A tryptophan on one of the target's helices marks the site studied here, alongside aromatic and aliphatic side chains from nearby strands and loops. The target is an effector binding domain-containing protein from Poseidonibacter lekithochrous, and the binder is a nanobody.

Target sequence: MIKILIFLILYTYSNALEFNFKQTALDEFEIKGFSKAIVYKTKEDRDNQIAKLWEKLFSSNNFSVKKSKDKKLYVVYTNYKKNSFDCFIGIKSDLKIKNFESKLIKDSKYQRGILKYEQNLNMSDIWDEIQKEKVNRNFKTDIEEYRLFDLSKSKYDVTIYLSSK

Starting nanobody: QVQLVESGGGLVQAGGSLRLSCAASGRTFLISIYGWFRQAPGKERESVAAINIIFEGTHYADSVKGRFTISRDNSKNTVYLQMNSLKPEDTAVYYCAAILWLPYLRDENPDYWGQGTQVTVSS

All structures and binding outcomes below are predicted, with none measured experimentally. Numbering runs sequentially along each chain rather than following an antibody scheme. Replacements are always in the binder, and each round is compared with the parent, the best design so far.

At the start, binder W101 in CDR3 lies against target W54, F58, L73, Y146 and Y156. CDR2 adds hydrophobic contacts through I54 and F55, while CDR1 meets target E55 and S59.

## Round 1

G57→K in CDR2 and Y104→W in CDR3 score level with the parent, which is retained. K57 reaches target L148. W104 keeps much of the tyrosine's packing but loses its hydrogen bonds to target Y77, W127 and E144, so these may be dispensable, or their loss offset.

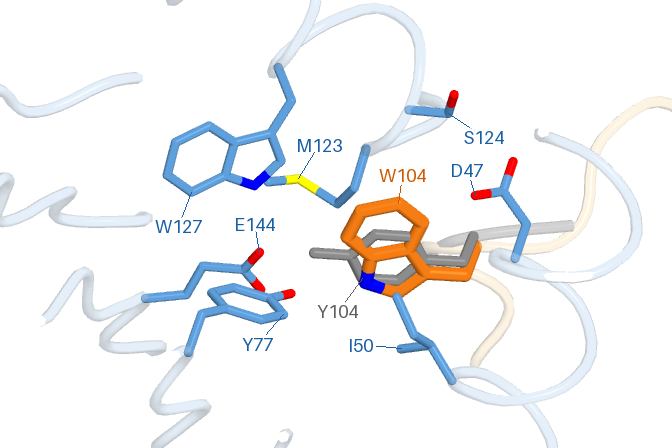
Y104→W near target Y77, W127 and E144, with the old side chain gray, the new orange and the target blue. The close-ups each come from a single predicted structure, whose polar contacts are dashed; the text counts only contacts that most of the models share.

## Round 2

L102→Y, Y104→L and P110→E, all in CDR3, are strongly disfavored by the calculation. The parent's Y104 hydrogen-bonds to the target and its P110 rests on target N120, but the variant has no reliable pose to show which change matters.

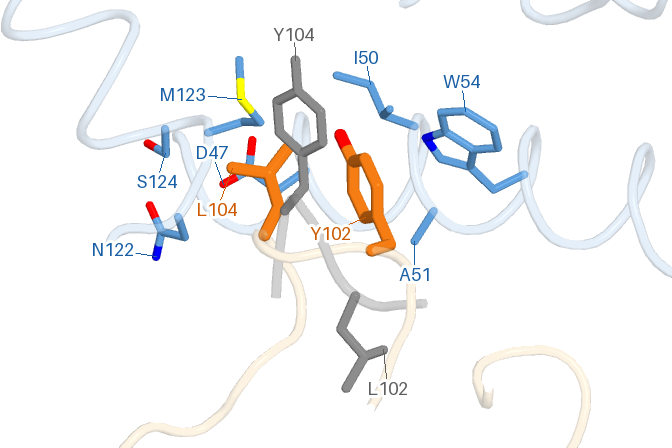
Y104→L and L102→Y near target I50, W54 and M123.

## Round 3

L102→R with Y104→P ranks far higher and becomes the parent. The pose shifts: P104 gives up the tyrosine's hydrogen bonds and settles against target L115, Y117, N122, M123 and I126, a largely nonpolar patch suited to its ring. R102 makes no lasting contact, although it may share the credit by influencing the loop.

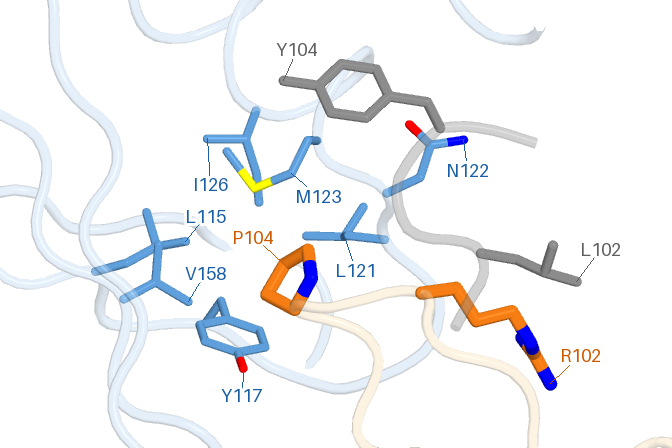
Y104→P and L102→R near target Y117, M123 and I126, with the old binder superimposed on the new pose.

## Round 4

L30→I in CDR1 and P104→S are expected to reduce affinity. I30 trades target W54 for F58, and the small, polar S104 keeps only target N122. Withdrawal from the nonpolar patch is a plausible cost.

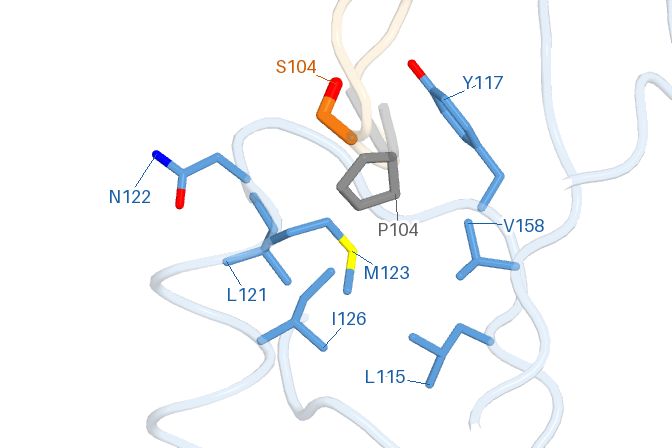
P104→S near target L115, Y117 and N122.

## Round 5

R27→E in CDR1 and G57→E score above the parent and are carried forward. Binder position 27 loses its salt bridge to target E55, while E57 packs against target L148 and binder E56 regains a hydrogen bond to target S64. These CDR2 gains may outweigh the lost charge pair.

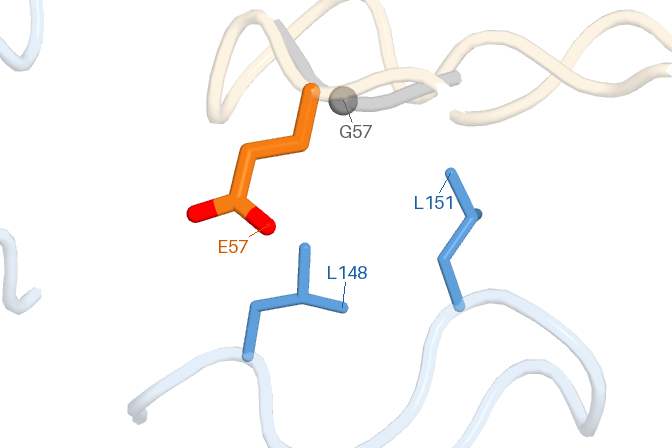
G57→E beside target L148 and L151.

## Round 6

With P104→Y and D107→L, the binder is less likely to bind, by the model. Y104 touches target N122 and M123 but loses the proline's other packing and its backbone hydrogen bond to target Y117. L107 finds no stable partner to compensate.

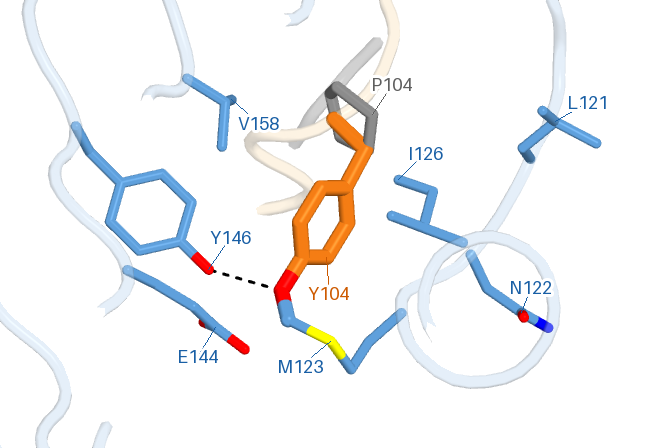
P104→Y near target N122, M123 and I126.

## Round 7

I33→V in CDR1, with W101→F and R106→K in CDR3, ranks far lower. V33 no longer reaches target L151, F101 loses target Y146, and K106 lacks the arginine's packing on target Y117 and backbone hydrogen bond to N120. Each side chain is smaller, suggesting a less completely filled interface.

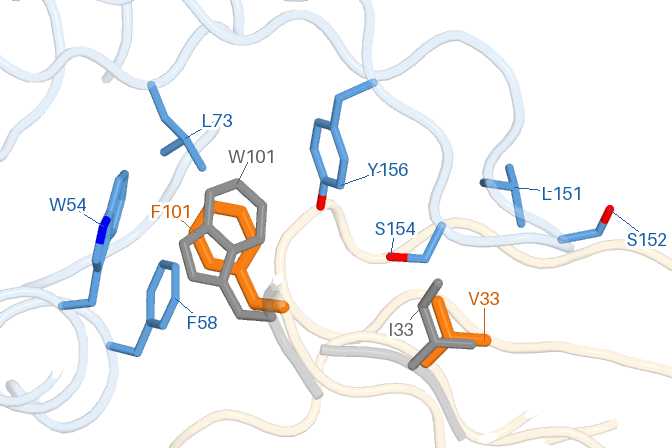
W101→F and I33→V near target W54, F58 and L151.

## Round 8

E56→A and D107→Y score far below the parent, with no dependable pose. D107 only grazes target N120, whereas E56 bonds with target S64 and K66. Alanine can form neither side-chain interaction, making it the likelier cause.

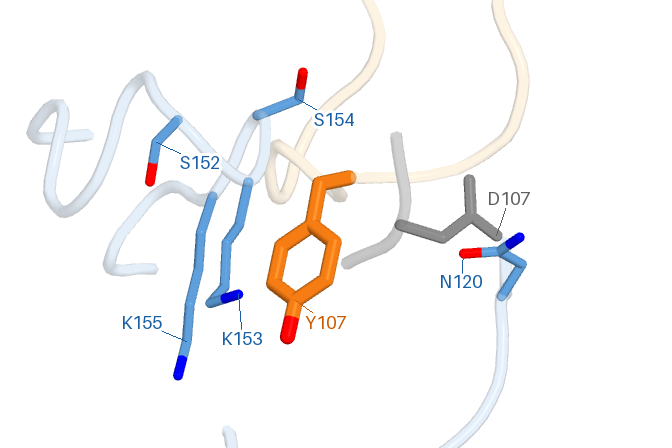
D107→Y near target N120 and K153, with the variant superimposed on the earlier pose.

## Round 9

I54→E and F55→L in CDR2 are expected to reduce affinity sharply, and their placement is uncertain. In the parent, I54 meets target F58 and F63, while F55 lies among target V65, L73, L148 and Y156. A charge and a smaller side chain probably suit this hydrophobic surface poorly.

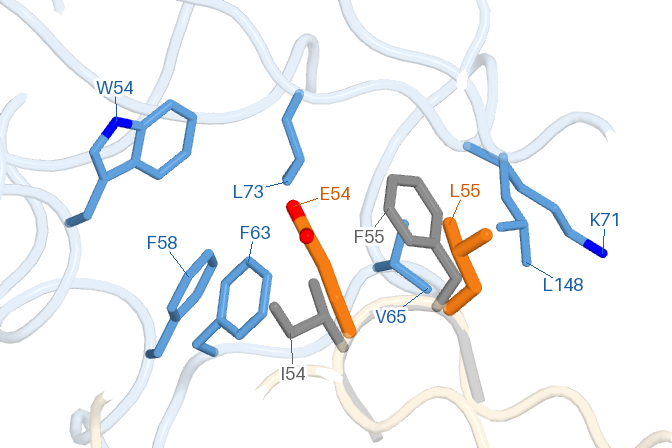
I54→E and F55→L near target F58, F63 and L73, with the variant superimposed on the earlier pose.

## Round 10

The calculation heavily disfavors P103→L with E108→Y in CDR3, and gives no trustworthy pose. P103 normally rests on target Y146 and Y156, and E108 on target K153. Losing the proline's rigidity or the acid beside a lysine could each contribute.

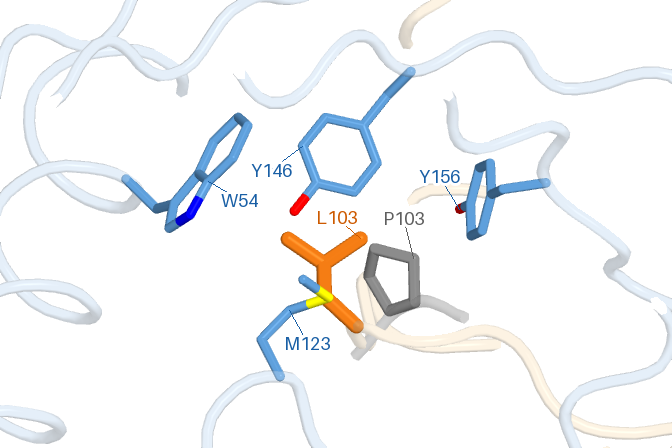
P103→L near target Y146 and Y156.

## Round 11

F29→L in CDR1 and L105→V in CDR3 leave predicted affinity about unchanged, and the parent stays. L29 keeps target E55 but loses S59, and V105 only brushes target N120 and its surroundings. Both positions appear to tolerate a smaller hydrophobic residue.

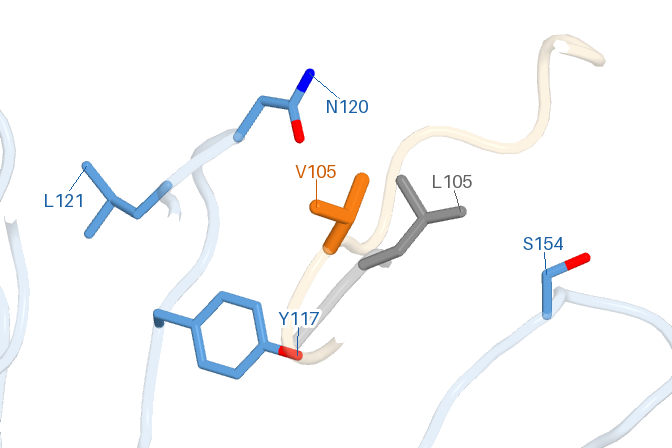
L105→V near target N120 and L121.

## Round 12

E57→Y and W101→Y make binding far less likely, by the model, with no settled pose. E57 gives way to a ring beside target L148. Tyrosine at 101 may cover less of the aromatic pocket around target W54, while bringing a hydroxyl into it.

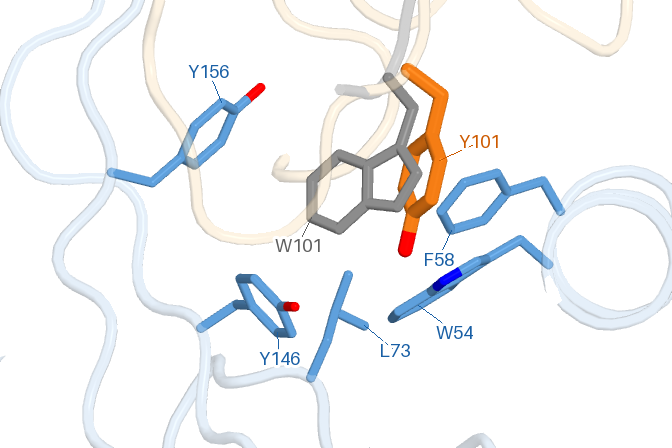
W101→Y among target W54, F58 and Y146, with the variant superimposed on the earlier pose.

## Round 13

E56→L with W101→F ranks much lower and yields no credible pose. Leucine cannot pair with target K66 or S64, and phenylalanine offers the pocket a smaller ring. Both positions figure in earlier losses, though neither is changed alone.

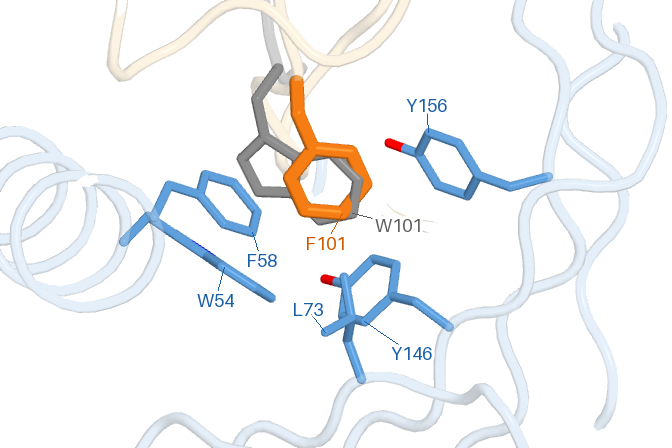
W101→F among target W54, L73 and Y146.

## Round 14

P103→S and D107→E score below the parent. Neither new residue holds a contact, so packing on target Y146 and Y156 from position 103 disappears. Neighboring P104 also releases target L115 and Y117, suggesting that P103 helps shape the loop.

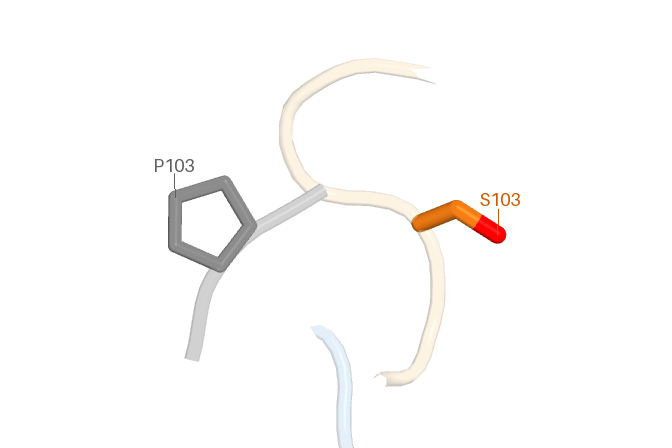
P103→S, with the old binder superimposed on the new pose and no target residue close enough to draw.

## Round 15

N52→F and E56→Y in CDR2 are expected to reduce affinity greatly, and no pose is well supported. Aromatic rings displace the polar groups that bond to target Y156, S64 and K66, and may also crowd the loop.

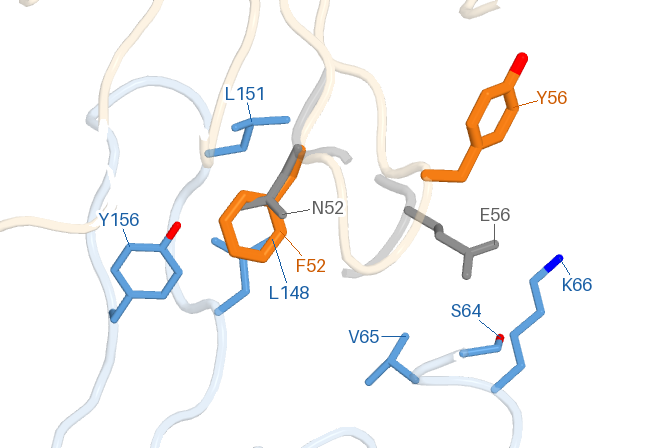
N52→F and E56→Y near target K66 and Y156, with the variant superimposed on the earlier pose.

## Round 16

P103→F with L105→I is strongly disfavored by the calculation. F103 leaves the target tyrosines for M123 and V158, and I105 moves from target N120 to S154 and Y156. Binder P104 loses its backbone bond to target Y117, so the new packing seems to come at the expense of loop register.

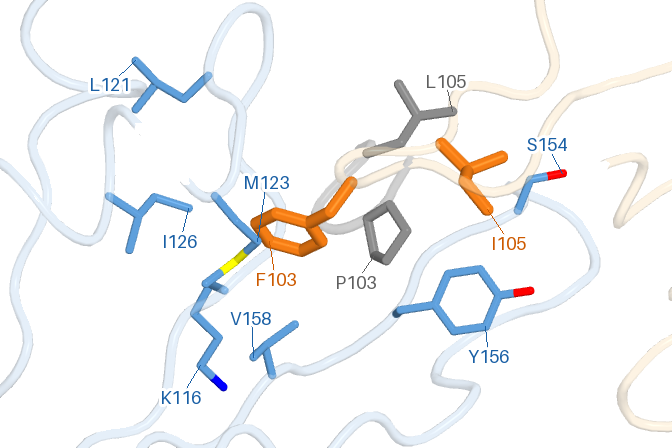
P103→F and L105→I near target M123, Y156 and V158.

## Round 17

N52→D in CDR2, with I99→K and P104→Y in CDR3, is expected to enhance affinity and gives the new parent. D52 preserves the hydrogen bond to target Y156, and K99 packs on target S154, which isoleucine only grazed. Y104 has less packing than proline but, unlike in round 6, keeps the backbone bond to target Y117. Its effect may therefore depend on the accompanying replacements.

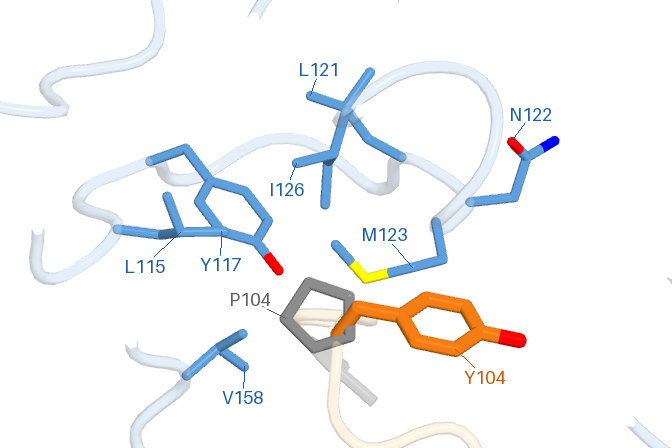
P104→Y near target Y117, N122 and M123.

## Round 18

D52→T and Y104→L rank far lower, without a reliable pose. The shorter threonine may miss target Y156, and leucine may not reproduce the tyrosine's fit against target N122 and M123.

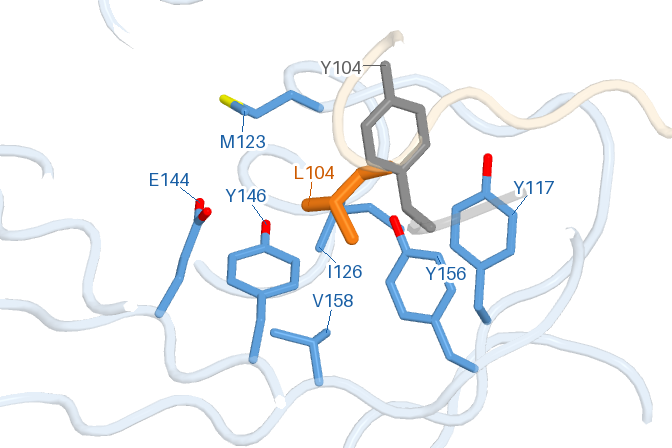
Y104→L near target Y117, M123 and I126.

## Requirements of the site

The round 17 design is the best overall, ranking far above the start with a confidently predicted interface. It carries R27→E, N52→D, G57→E, I99→K and L102→R, with position 104 back at tyrosine.

Final nanobody: QVQLVESGGGLVQAGGSLRLSCAASGETFLISIYGWFRQAPGKERESVAAIDIIFEETHYADSVKGRFTISRDNSKNTVYLQMNSLKPEDTAVYYCAAKLWRPYLRDENPDYWGQGTQVTVSS

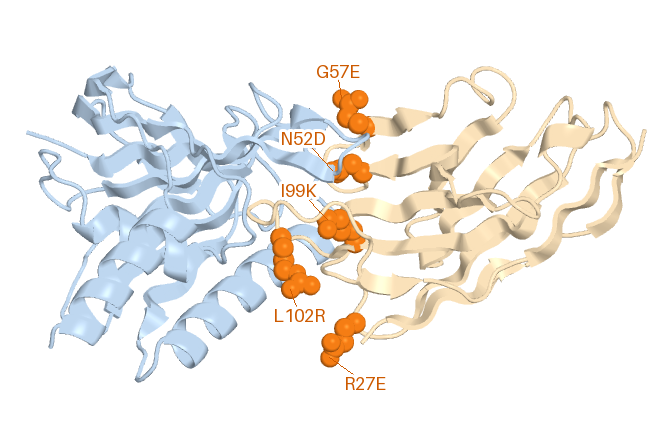
The final complex, with the target pale blue, the binder pale orange and side chains that differ from the start as orange spheres.

Because replacements come in groups, preferences at single positions remain inferences. The predictions favor a hydrophobic core, with binder W101 in the pocket of target W54, F58, L73, Y146 and Y156, flanked by binder I54, F55 and P103. Around it they favor asparagine or aspartate at binder 52 for target Y156, and glutamate at 56 for target S64 and K66. Binder E57 also forms a salt bridge with target K71 in the final model.

In CDR3, the favored designs have proline or, in the right context, tyrosine at 104, with backbone hydrogen bonds from 104 to target Y117 and from R106 to target N120. Binder positions 29 and 105 appear more forgiving. The calculations argue against a smaller ring at 101, replacing P103, putting charge at 54 while shrinking F55, and removing the acid at 56.